Side-chain swaps in an antibody against a 2Fe-2S ferredoxin domain

The target is a 2Fe-2S ferredoxin-type domain-containing protein from Pseudomonadota. Its site spans several strands and neighbouring loops, and mixes nonpolar, acidic and basic side chains.

Target sequence: MPSVIFIEAGGTHHTVEVAVGQSLMQAALDNSIPGILGDCGGSCACATCHAYLDPEWGQHLPAVTENEQGLLEVVTDPNEDSRLTCQVVMTPELEGLIVRLPRSQG

Starting antibody Fv: VH: EVQLVQSGAEVKKPGSSVKVSCKASGYTFTKHYMHWVRQAPGQGLEWIGEISPSKGTTKYNQKFKDRATLTVDKSTSTAYMELSSLRSEDTAVYYCAREFNTVSGYVLDVWGQGTLVTVSS VL: DIQMTQSPSSVSASVGDRVTITCKASQSIFNFFAWYQQKPGKSPKLLIYKGGTLQSGVPSRFSDSGSGTDFTLTISSLQPEDFATYFCQQTISEPLTFGGGTKVEIK

Backbone model:
């Protein structure tokens, strides 16, 4: 089962096994990772699953939709690596992905 | 060109305060955290704290928490660091430094020229 | 807090020499580290971040290696403009912490 590394803003890291087909947001919630909230349950209607994804995996990440892009404009502390983790579904090509969490979600 | 330009050198007496300014240009001021780092003569680098220019939220090294105050003025793209109750061991060059927007953590990609603060009786 | 222990504190070298500077973190920082160059009277300048990524305009003679707790900065062929003090930094957590510095000086 592939894994990702969640890194909290304070530096604490978590290596999490993520089933292929599971969203990164749901994997974080299932493992009680602090710093991802998912208030809308992954429907892409809120901005509380924001994280920074390592661009080294960039060609394996799903494209940013118009709805995600709109929400990314209102996340806290956005940067060019920002994604909504509810929109990123695990694949084998994402093995070892580094997911850094923002200082806060709002 | 991204630049951070700091205020000039200061000579202070023990027990007083100093306020150093850092004017940013060449980028969107509110999109990058600003850090403050000092370097005593012949010494290494010591982190003082950070500020979000957009929200004004701060975090301090515990060593400076009771004496340092970080602020910003968004209208002038200027960050400020104030250090109170100065002692001779506070003699140092004080730098502002911009956080690079990267998944790589707390990387400081642009530094101001530094402000020498000398504390002497 | 993560301590960064840097060695040596100084090195005397000649133009063309290979120079290696080491840094040790008190706990694993993965590849979350950066290297800075500071010339006398100047502010630090970012050289490398995230283990191996050169900042724009940095010559390719600068490289690094390692991950976890032990890592190095290498200057493959020292040039006159490389005589400076070098600092490592862990980039994973706050408070930000730096190595004590390595002064590279002309022999």
């Amino acid at each position: 089962m592939p894994s990702v590394i969640f890194i909290e803003a304070g530096g604490t890291h978590h290596t999490v096994e993520v089933a292929v087909g599971q969203s990164l947001m749901q994997a974080a919630l299932d493992n009680s990772i602090p710093g991802i909230l998912g208030d809308c349950g992954g429907s892409c209607a809120c901005a509380t699953c924001h994280a920074y994804l390592d661009p080294e995996w960039g060609q394996h990440l799903p494209a940013v939709t118009e709805n995600e892009q709109g929400l990314l404009e209102v996340v806290t502390d956005p940067n060019e690596d920002s994604r909504l983790t509810c929109q990123v579904v695990m694949t084998p090509e994402l093995e070892g992905l580094i997911v850094r969490l923002p200082r806060s979600q709002g | 060109e991204v630049q951070l330009v700091q205020s000039g050198a200061e000579v202070k007496k023990p027990g007083s305060s100093v306020k150093v300014s850092c004017k940013a240009s060449g980028y969107t001021f509110t999109k990058h955290y600003m850090h403050w780092v000092r370097q005593a003569p012949g010494q290494g680098l010591e982190w003082i704290g950070e500020i979000s220019p957009s929200k004004g939220t701060t975090k301090y090294n515990q060593k400076f928490k009771d004496r340092a105050t970080l602020t910003v003025d968004k209208s002038t793209s200027t960050a400020y660091m104030e250090l109170s109750s100065l002692r001779s061991e506070d003699t140092a060059v004080y730098y502002c430094a911009r956080e690079f927007n990267t998944v790589s953590g707390y990387v400081l990609d642009v530094w101001g020229q530094g402000t020498l603060v000398t504390v002497s009786s | 807090d993560i301590q960064m222990t840097q060695s040596p504190s100084s090195v005397s070298a000649s133009v063309g020499d290979r120079v290696t500077i080491t840094c040790k973190a008190s706990q694993s920082i993965f590849n979350f580290f950066a290297w800075y160059q500071q010339k006398p009277g100047k502010s630090p300048k970012l050289l490398i971040y995230k283990g191996g990524t050169l900042q724009s305009g940095v010559p390719s003679r600068f490289s690094d290696s390692g991950s976890g707790t032990d890592f190095t900065l290498t200057i493959s062929s020292l040039q006159p403009e490389d005589f400076a003090t070098y600092f490592c930094q862990q980039t994973i957590s706050e408070p930000l912490t730096f190595g004590g510095g390595t002064k590279v000086e002309i022999k």

The prefixes H: and L: mark the antibody's heavy and light chains, and residues without a prefix belong to the target. Numbering is sequential along each chain and follows no antibody convention. All structures and binding outcomes here are computed, and none is measured. Each trial makes one or more swaps in the parent, the best design up to that point, and is compared with it.

What happens when H:K55L puts a leucine in the second heavy-chain loop? Predicted binding is about the same, and the parent stays. H:Lys55 donates a hydrogen bond to Ser104, whereas leucine has no polar group and finds no lasting partner. That bond appears to contribute little.

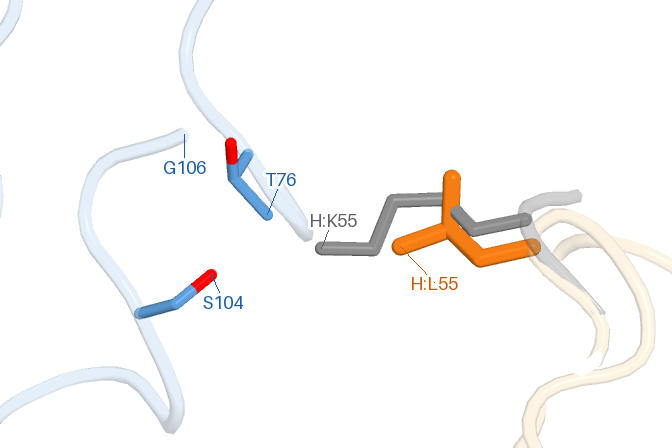
The H:K55L swap near target Thr76, Ser104 and Gly106, with the old side chain gray, the new one orange and target residues blue. Dashes in these pictures mark polar contacts in a single prediction; the discussion ignores those that don't recur across predictions.

How do H:G105K and L:K50N fare together? Predicted binding is far weaker, and both are dropped. In the parent, H:Gly105 in the third heavy-chain loop grazes Arg100, and L:Lys50 in the second light-chain loop forms a salt bridge with Asp54. The variant cannot be placed reliably on the target. A positive charge beside Arg100, the loss of the partner for Asp54, or both could be responsible.

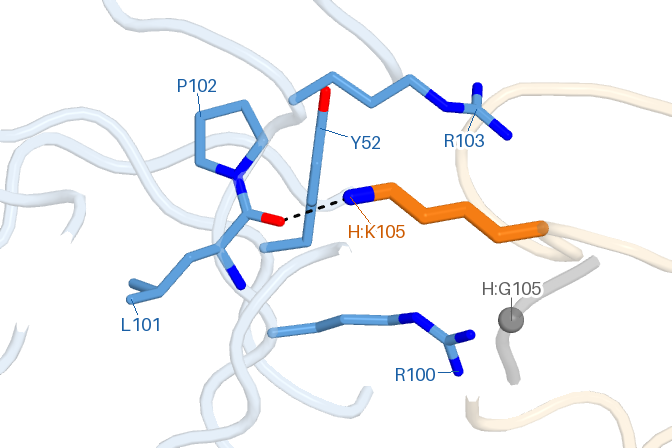
The H:G105K swap with target Tyr52, Arg100 and Arg103.

What does an acid in the first heavy-chain loop, H:H35E, do? It leaves predicted binding essentially unchanged and is not kept. Histidine only brushes Arg103, while glutamate forms a salt bridge with it, and H:Asn101 gains hydrogen bonds to Asn79 and the Pro78 backbone. Arg103 already pairs with H:Glu50, H:Glu99 and L:Glu94, so another acid may have little to add.

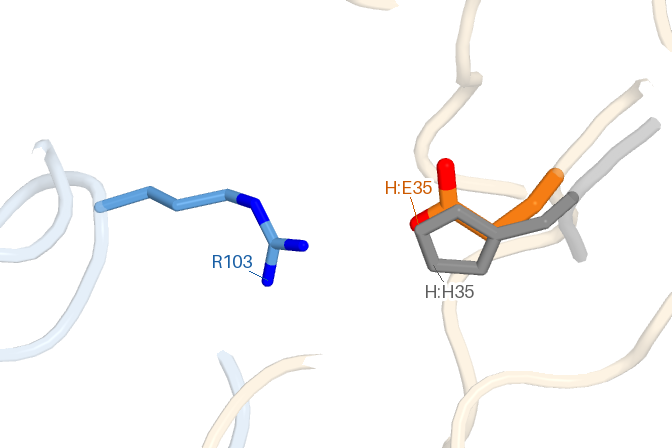
The H:H35E swap beside target Arg103.

What follows from H:T102K in the third heavy-chain loop? Predicted binding is stronger, and this variant becomes the parent. Threonine scarcely reaches Asn79 and Asp81. Lysine lies against Glu80 and hydrogen bonds through its backbone to Asn79, while H:Val103 and L:Phe32 both settle against Arg100. A long, positive side chain plausibly suits this acidic target loop, although no salt bridge appears.

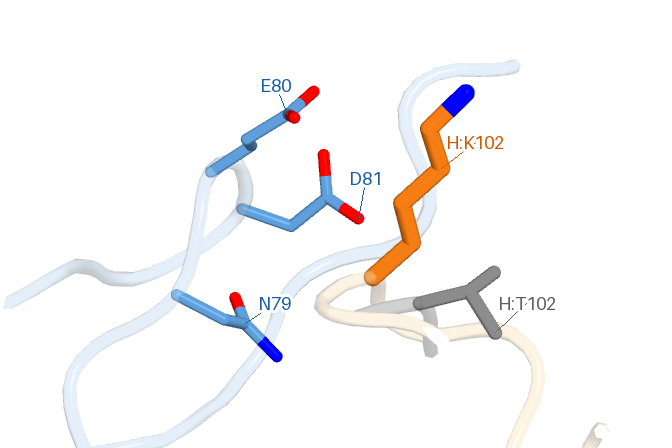
The H:T102K swap with target Asn79, Glu80 and Asp81.

Does H:V103T, one position along, make a difference? Predicted binding hardly moves, so valine stays. Valine rests against Tyr52, Asp54, Asp81 and Arg100, with a backbone hydrogen bond to Asp81. The similarly sized threonine keeps Tyr52 and Asp81 and offers the latter its hydroxyl, but some heavy-chain contacts with Asp77 and Asn79 fade. The polar gain may offset the lost packing.

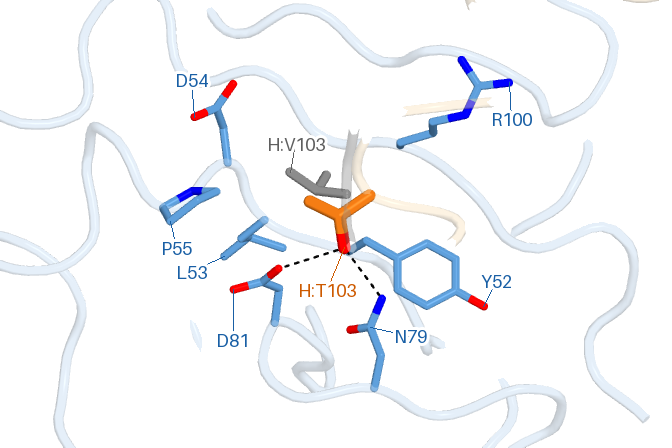
The H:V103T swap among target Tyr52, Asp54, Asp81 and Arg100.

What comes of pairing H:N101D with H:Y106A in the same loop? The pair makes predicted binding far weaker and is discarded. In the parent, H:Asn101 leans on Asn79, while H:Tyr106 lies against Arg103 and hydrogen bonds to the Ala9 backbone. No dependable structure emerges for the new complex. Alanine lacks both ring and hydroxyl, and aspartate brings negative charge near an acidic loop, so either could do harm.

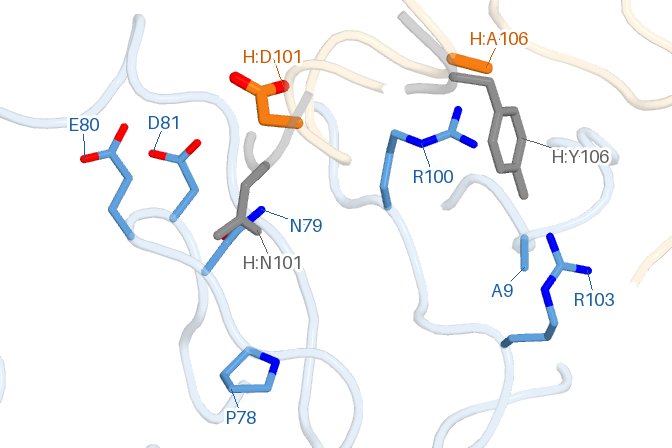
The H:N101D and H:Y106A swaps with target Ala9, Asn79 and Arg103.

How does the first light-chain loop take L:F30D? Predicted binding is far weaker, and phenylalanine stays. Its ring covers Ile5, Ile7 and His13 on the target's strands. With aspartate the binding position is uncertain, so the new contacts are unknown. A small, charged side chain is probably a poor cover for this largely nonpolar patch, since burying a carboxylate strips it of water.

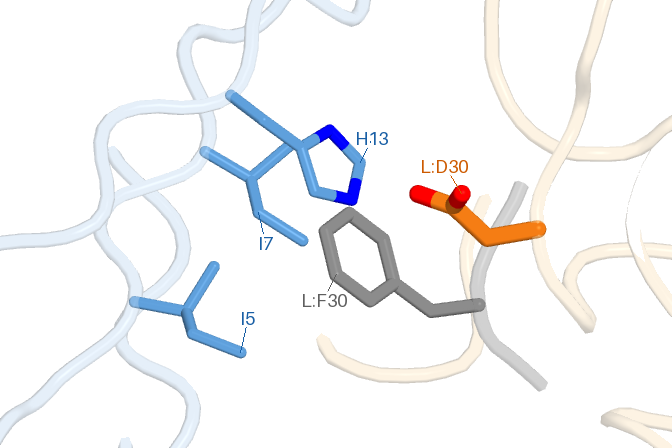
The L:F30D swap with target Ile5, Ile7 and His13.

What if H:E50W trades an acid in the second heavy-chain loop for a large ring? Predicted binding holds about level, and the parent is retained. The salt bridge to Arg103 gives way to tryptophan packing against that arginine. Elsewhere, H:Lys102 gains a salt bridge to Glu80, while packing around Arg100 is lost. Aromatic faces interact well with arginine, so the ring may stand in for the charge.

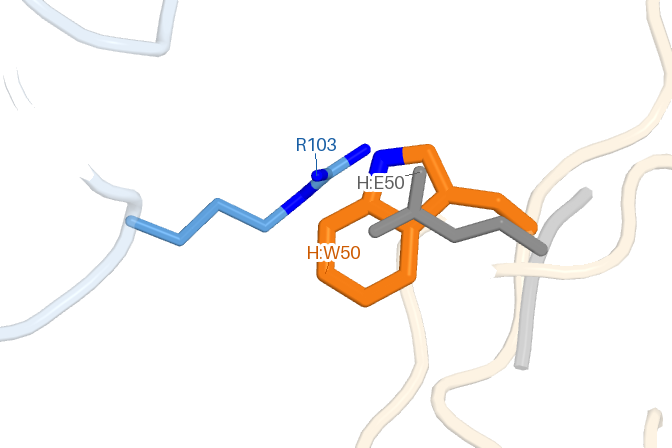
The H:E50W swap next to target Arg103.

Where do H:Y33N and H:K102R lead? They lead to far weaker predicted binding, and neither is kept. H:Tyr33, in the first heavy-chain loop, hydrogen bonds to Asp77 and presses against it and Arg103, whereas asparagine hardly reaches either. H:Arg102 leaves Asn79 and Glu80 for Tyr52. The antibody shifts on the target, and H:Glu99 loses its salt bridge to Arg103. Either swap could start this rearrangement.

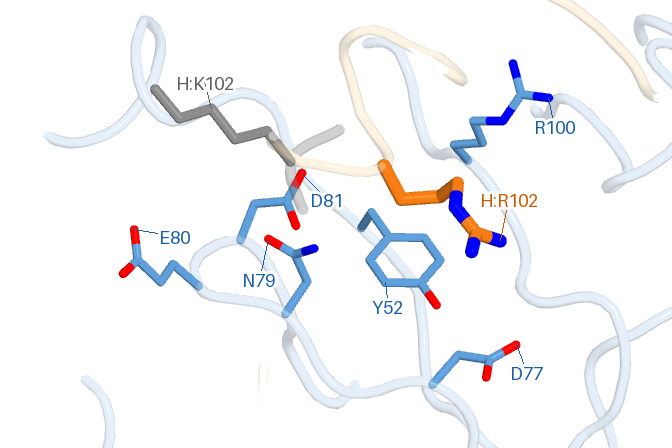
The H:K102R swap with target Tyr52, Asn79 and Glu80.

What is the effect of L:E94N in the third light-chain loop? There is little change in predicted binding, and the parent stands. Glutamate's salt bridge to Arg103 disappears, and asparagine merely skims Ala9 and Gly10. H:Val103 and L:Phe32 also ease away from Arg100. This bridge seems dispensable, perhaps because the heavy-chain acids still serve Arg103.

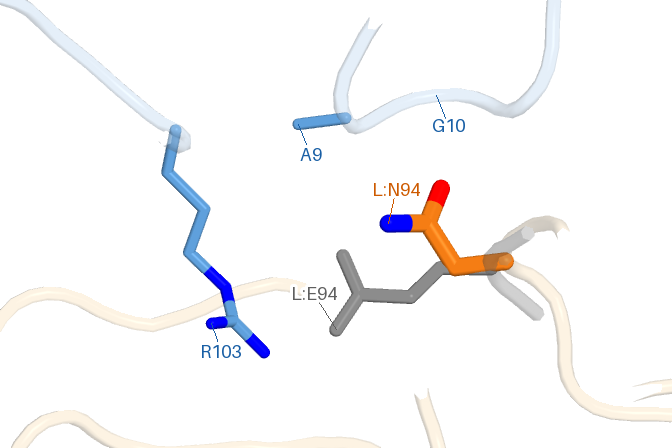
The L:E94N swap near target Ala9, Gly10 and Arg103.

What do H:N101Q and H:V107I, each adding a carbon to the third heavy-chain loop, produce? Predicted binding is stronger, and both pass into the parent. The direct contacts do not explain it: asparagine packs against Asn79, glutamine only grazes Pro78 and Asn79, and neither H:Val107 nor H:Ile107 holds a target contact.

Around them, H:Lys102 moves its backbone hydrogen bond from Asn79 to the Glu80 backbone, H:Ser104 meets Tyr52, and L:Phe30 reaches Ile98, while H:Val103 lets go of Tyr52 and Asp54. The loop may be settling into a better shape, though neither swap can be credited alone.

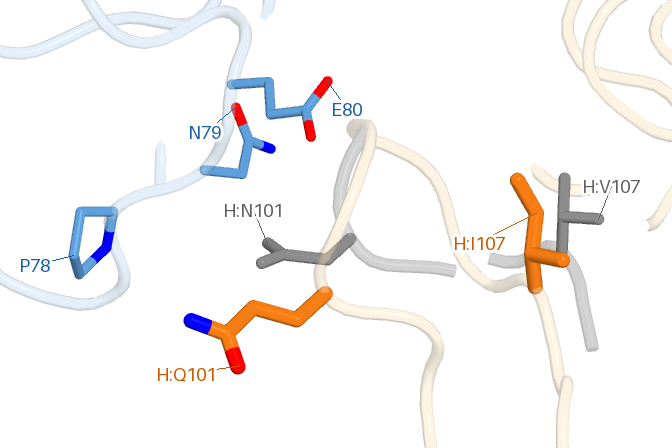
The H:N101Q and H:V107I swaps with target Pro78, Asn79 and Glu80.

How does a ring at the first of those positions, H:Q101Y, compare? It gives weaker predicted binding, so glutamine remains. Where glutamine makes only light contact, tyrosine forms a backbone hydrogen bond to Asn79. H:Lys102 exchanges its backbone bond with Glu80 for a salt bridge, H:Ser104 leaves Tyr52, and H:Tyr106 comes off Arg103. The bulkier residue may disturb its neighbours more than the new contacts repay.

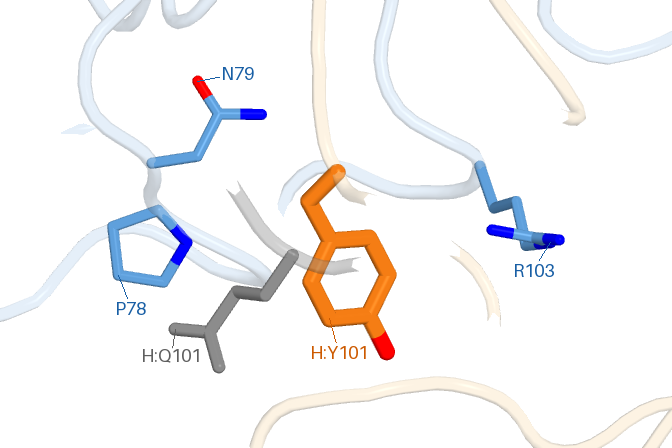
The H:Q101Y swap with target Pro78, Asn79 and Arg103.

What results when H:V103T is combined with H:Y106W? Predicted binding is weaker, and the parent is unchanged. Valine now only brushes Asn79 and Asp81, and threonine adds a hydrogen bond to Asp81. Tryptophan spreads over Ala9, Arg100 and Arg103 but lacks tyrosine's bond to the Ala9 backbone. H:Lys102 also loses its backbone bond to Glu80. Suspicion falls on tryptophan because H:V103T alone is neutral, although that comparison uses an earlier parent.

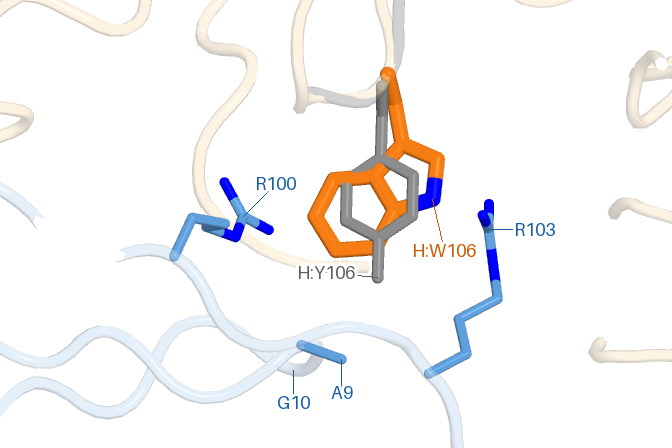
The H:Y106W swap with target Ala9, Gly10, Arg100 and Arg103.

What happens when H:G105I replaces glycine with a branched side chain? Predicted binding is much as before, and the swap is not adopted. Glycine hardly meets Arg100, while isoleucine nestles against Ala9, Tyr52 and Arg100. Nearby residues gain contacts too, but H:Ser104 loses Tyr52. There is evidently room here, though filling it brings no clear advantage.

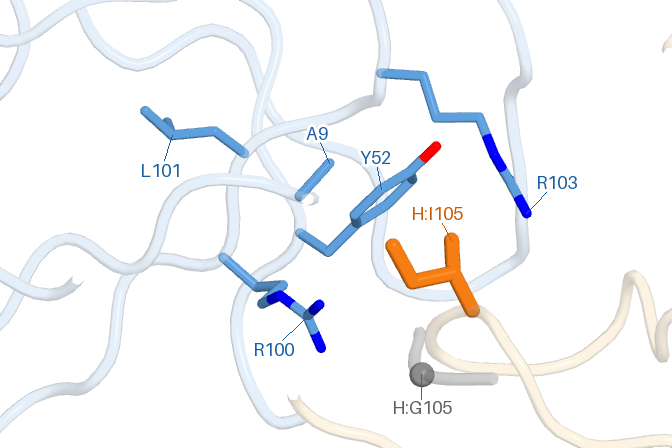
The H:G105I swap among target Ala9, Tyr52 and Arg100.

How does L:S93Y fare in the third light-chain loop? Predicted binding comes out weaker, and serine stays. Serine lightly touches Gly10 and Gly11, whereas tyrosine lies on Gly11 and hydrogen bonds to His13. The heavy chain also gains hydrogen bonds to Asp81 and Arg100. These gains leave the result unexplained, and show that a busier interface need not be a better one.

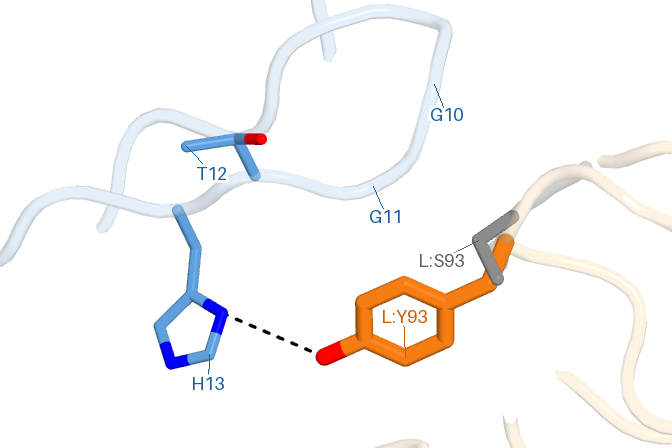
The L:S93Y swap near target Gly10, Gly11 and His13.

What about L:S93A together with L:E94Y? Predicted binding is stronger, and the pair is carried forward. Alanine, like serine, just skirts Gly10 and Gly11. L:Glu94 has only slight contact with Gly10 and Arg103 in this parent, but tyrosine rests on Gly10, joins it in a backbone-to-backbone hydrogen bond and hydrogen bonds to Arg103. H:Tyr106 adds packing and a hydrogen bond with Arg100. Glycine leaves the target backbone open to a flat ring, which may explain the fit, but alanine's share cannot be separated.

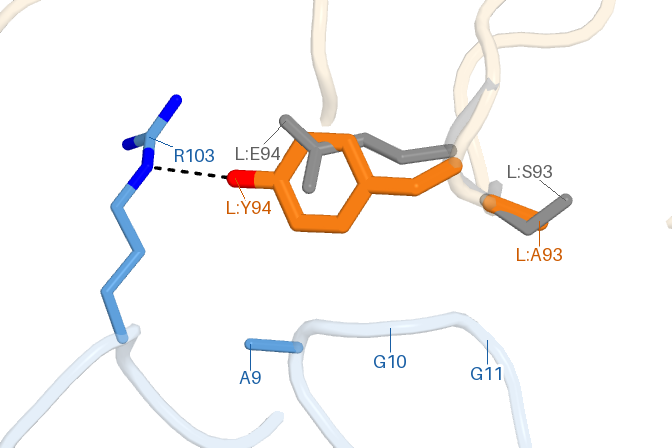
The L:S93A and L:E94Y swaps with target Gly10, Gly11 and Arg103.

What does H:Y106W do alongside L:N31R? The combination has weaker predicted binding and is set aside. Tryptophan lies against Ala9 and Arg103 without tyrosine's hydrogen bonds to Arg100 and the Ala9 backbone. In the first light-chain loop, L:Asn31 hydrogen bonds to Asp54, while arginine only grazes Glu56. Both swaps remove polar contacts, and a new backbone bond from L:Thr91 to Arg100 apparently does not compensate.

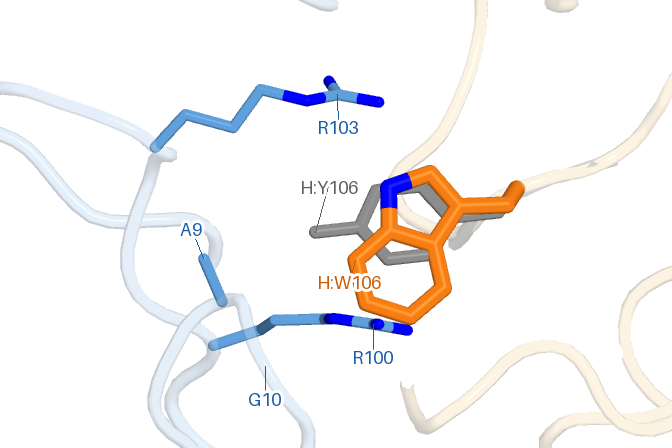
The H:Y106W swap beside target Ala9, Arg100 and Arg103.

How does the design respond to H:E50L with H:K102Y? Predicted binding is weaker, so the parent stays. Leucine gives up the salt bridge to Arg103 and scarcely contacts it. H:Tyr102 keeps lysine's backbone bond with Glu80 but loses the packing there, while H:Tyr106 gains contact with Ala9. Each swap removes a charge that complements the target, and either may contribute.

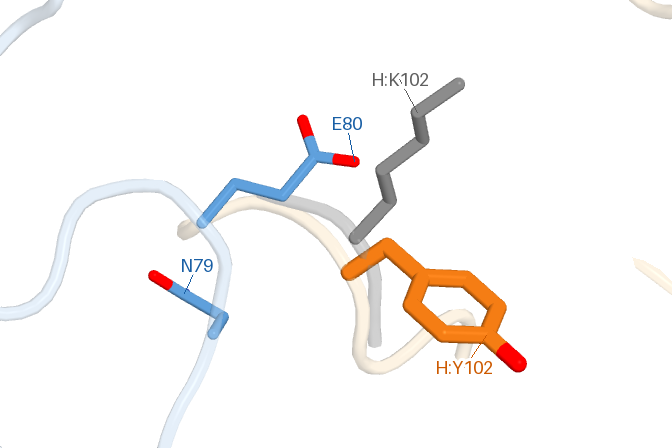
The H:K102Y swap with target Asn79 and Glu80.

The best design of the series carries H:N101Q, H:T102K, H:V107I, L:S93A and L:E94Y. Its predicted binding is far stronger than that of the start, and its interface is modelled with confidence.

Final sequence: VH: EVQLVQSGAEVKKPGSSVKVSCKASGYTFTKHYMHWVRQAPGQGLEWIGEISPSKGTTKYNQKFKDRATLTVDKSTSTAYMELSSLRSEDTAVYYCAREFQKVSGYILDVWGQGTLVTVSS VL: DIQMTQSPSSVSASVGDRVTITCKASQSIFNFFAWYQQKPGKSPKLLIYKGGTLQSGVPSRFSDSGSGTDFTLTISSLQPEDFATYFCQQTIAYPLTFGGGTKVEIK

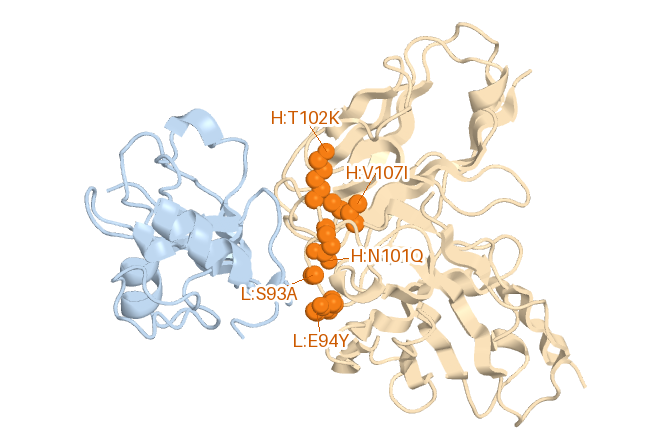
The whole final complex, with the target pale blue, the antibody pale orange and side chains that differ from the start as orange spheres.

The predictions favor a binder that covers the target's nonpolar strands with nonpolar side chains. L:Phe30, L:Phe32 and L:Ile92 share the patch formed by Ile5, Ile7 and Ile98, and the evidence is clearest for L:Phe30. Arg103 is surrounded by the acids H:Glu50 and H:Glu99 and the rings of H:Tyr33, H:Tyr106 and L:Tyr94. Tyrosine appears to suit these positions because it both packs and hydrogen bonds. An extra acid adds little, and tryptophan can replace H:Glu50.

Along the acidic loops, the predictions favor H:Lys102 against Glu80, with L:Lys50 and L:Asn31 facing Asp54. H:Gln101 with H:Ile107, and L:Ala93 with L:Tyr94, are supported as pairs. H:Lys55, H:Val103 and H:Gly105 each tolerate the single swap tried.

The changes to avoid are an acid in place of L:Phe30 and tyrosine at heavy position 101 or light position 93. Every variant that replaces H:Tyr106, H:Tyr33, H:Lys102, L:Lys50 or L:Asn31 also has weaker predicted binding, so these are best kept, although that evidence comes from combined swaps.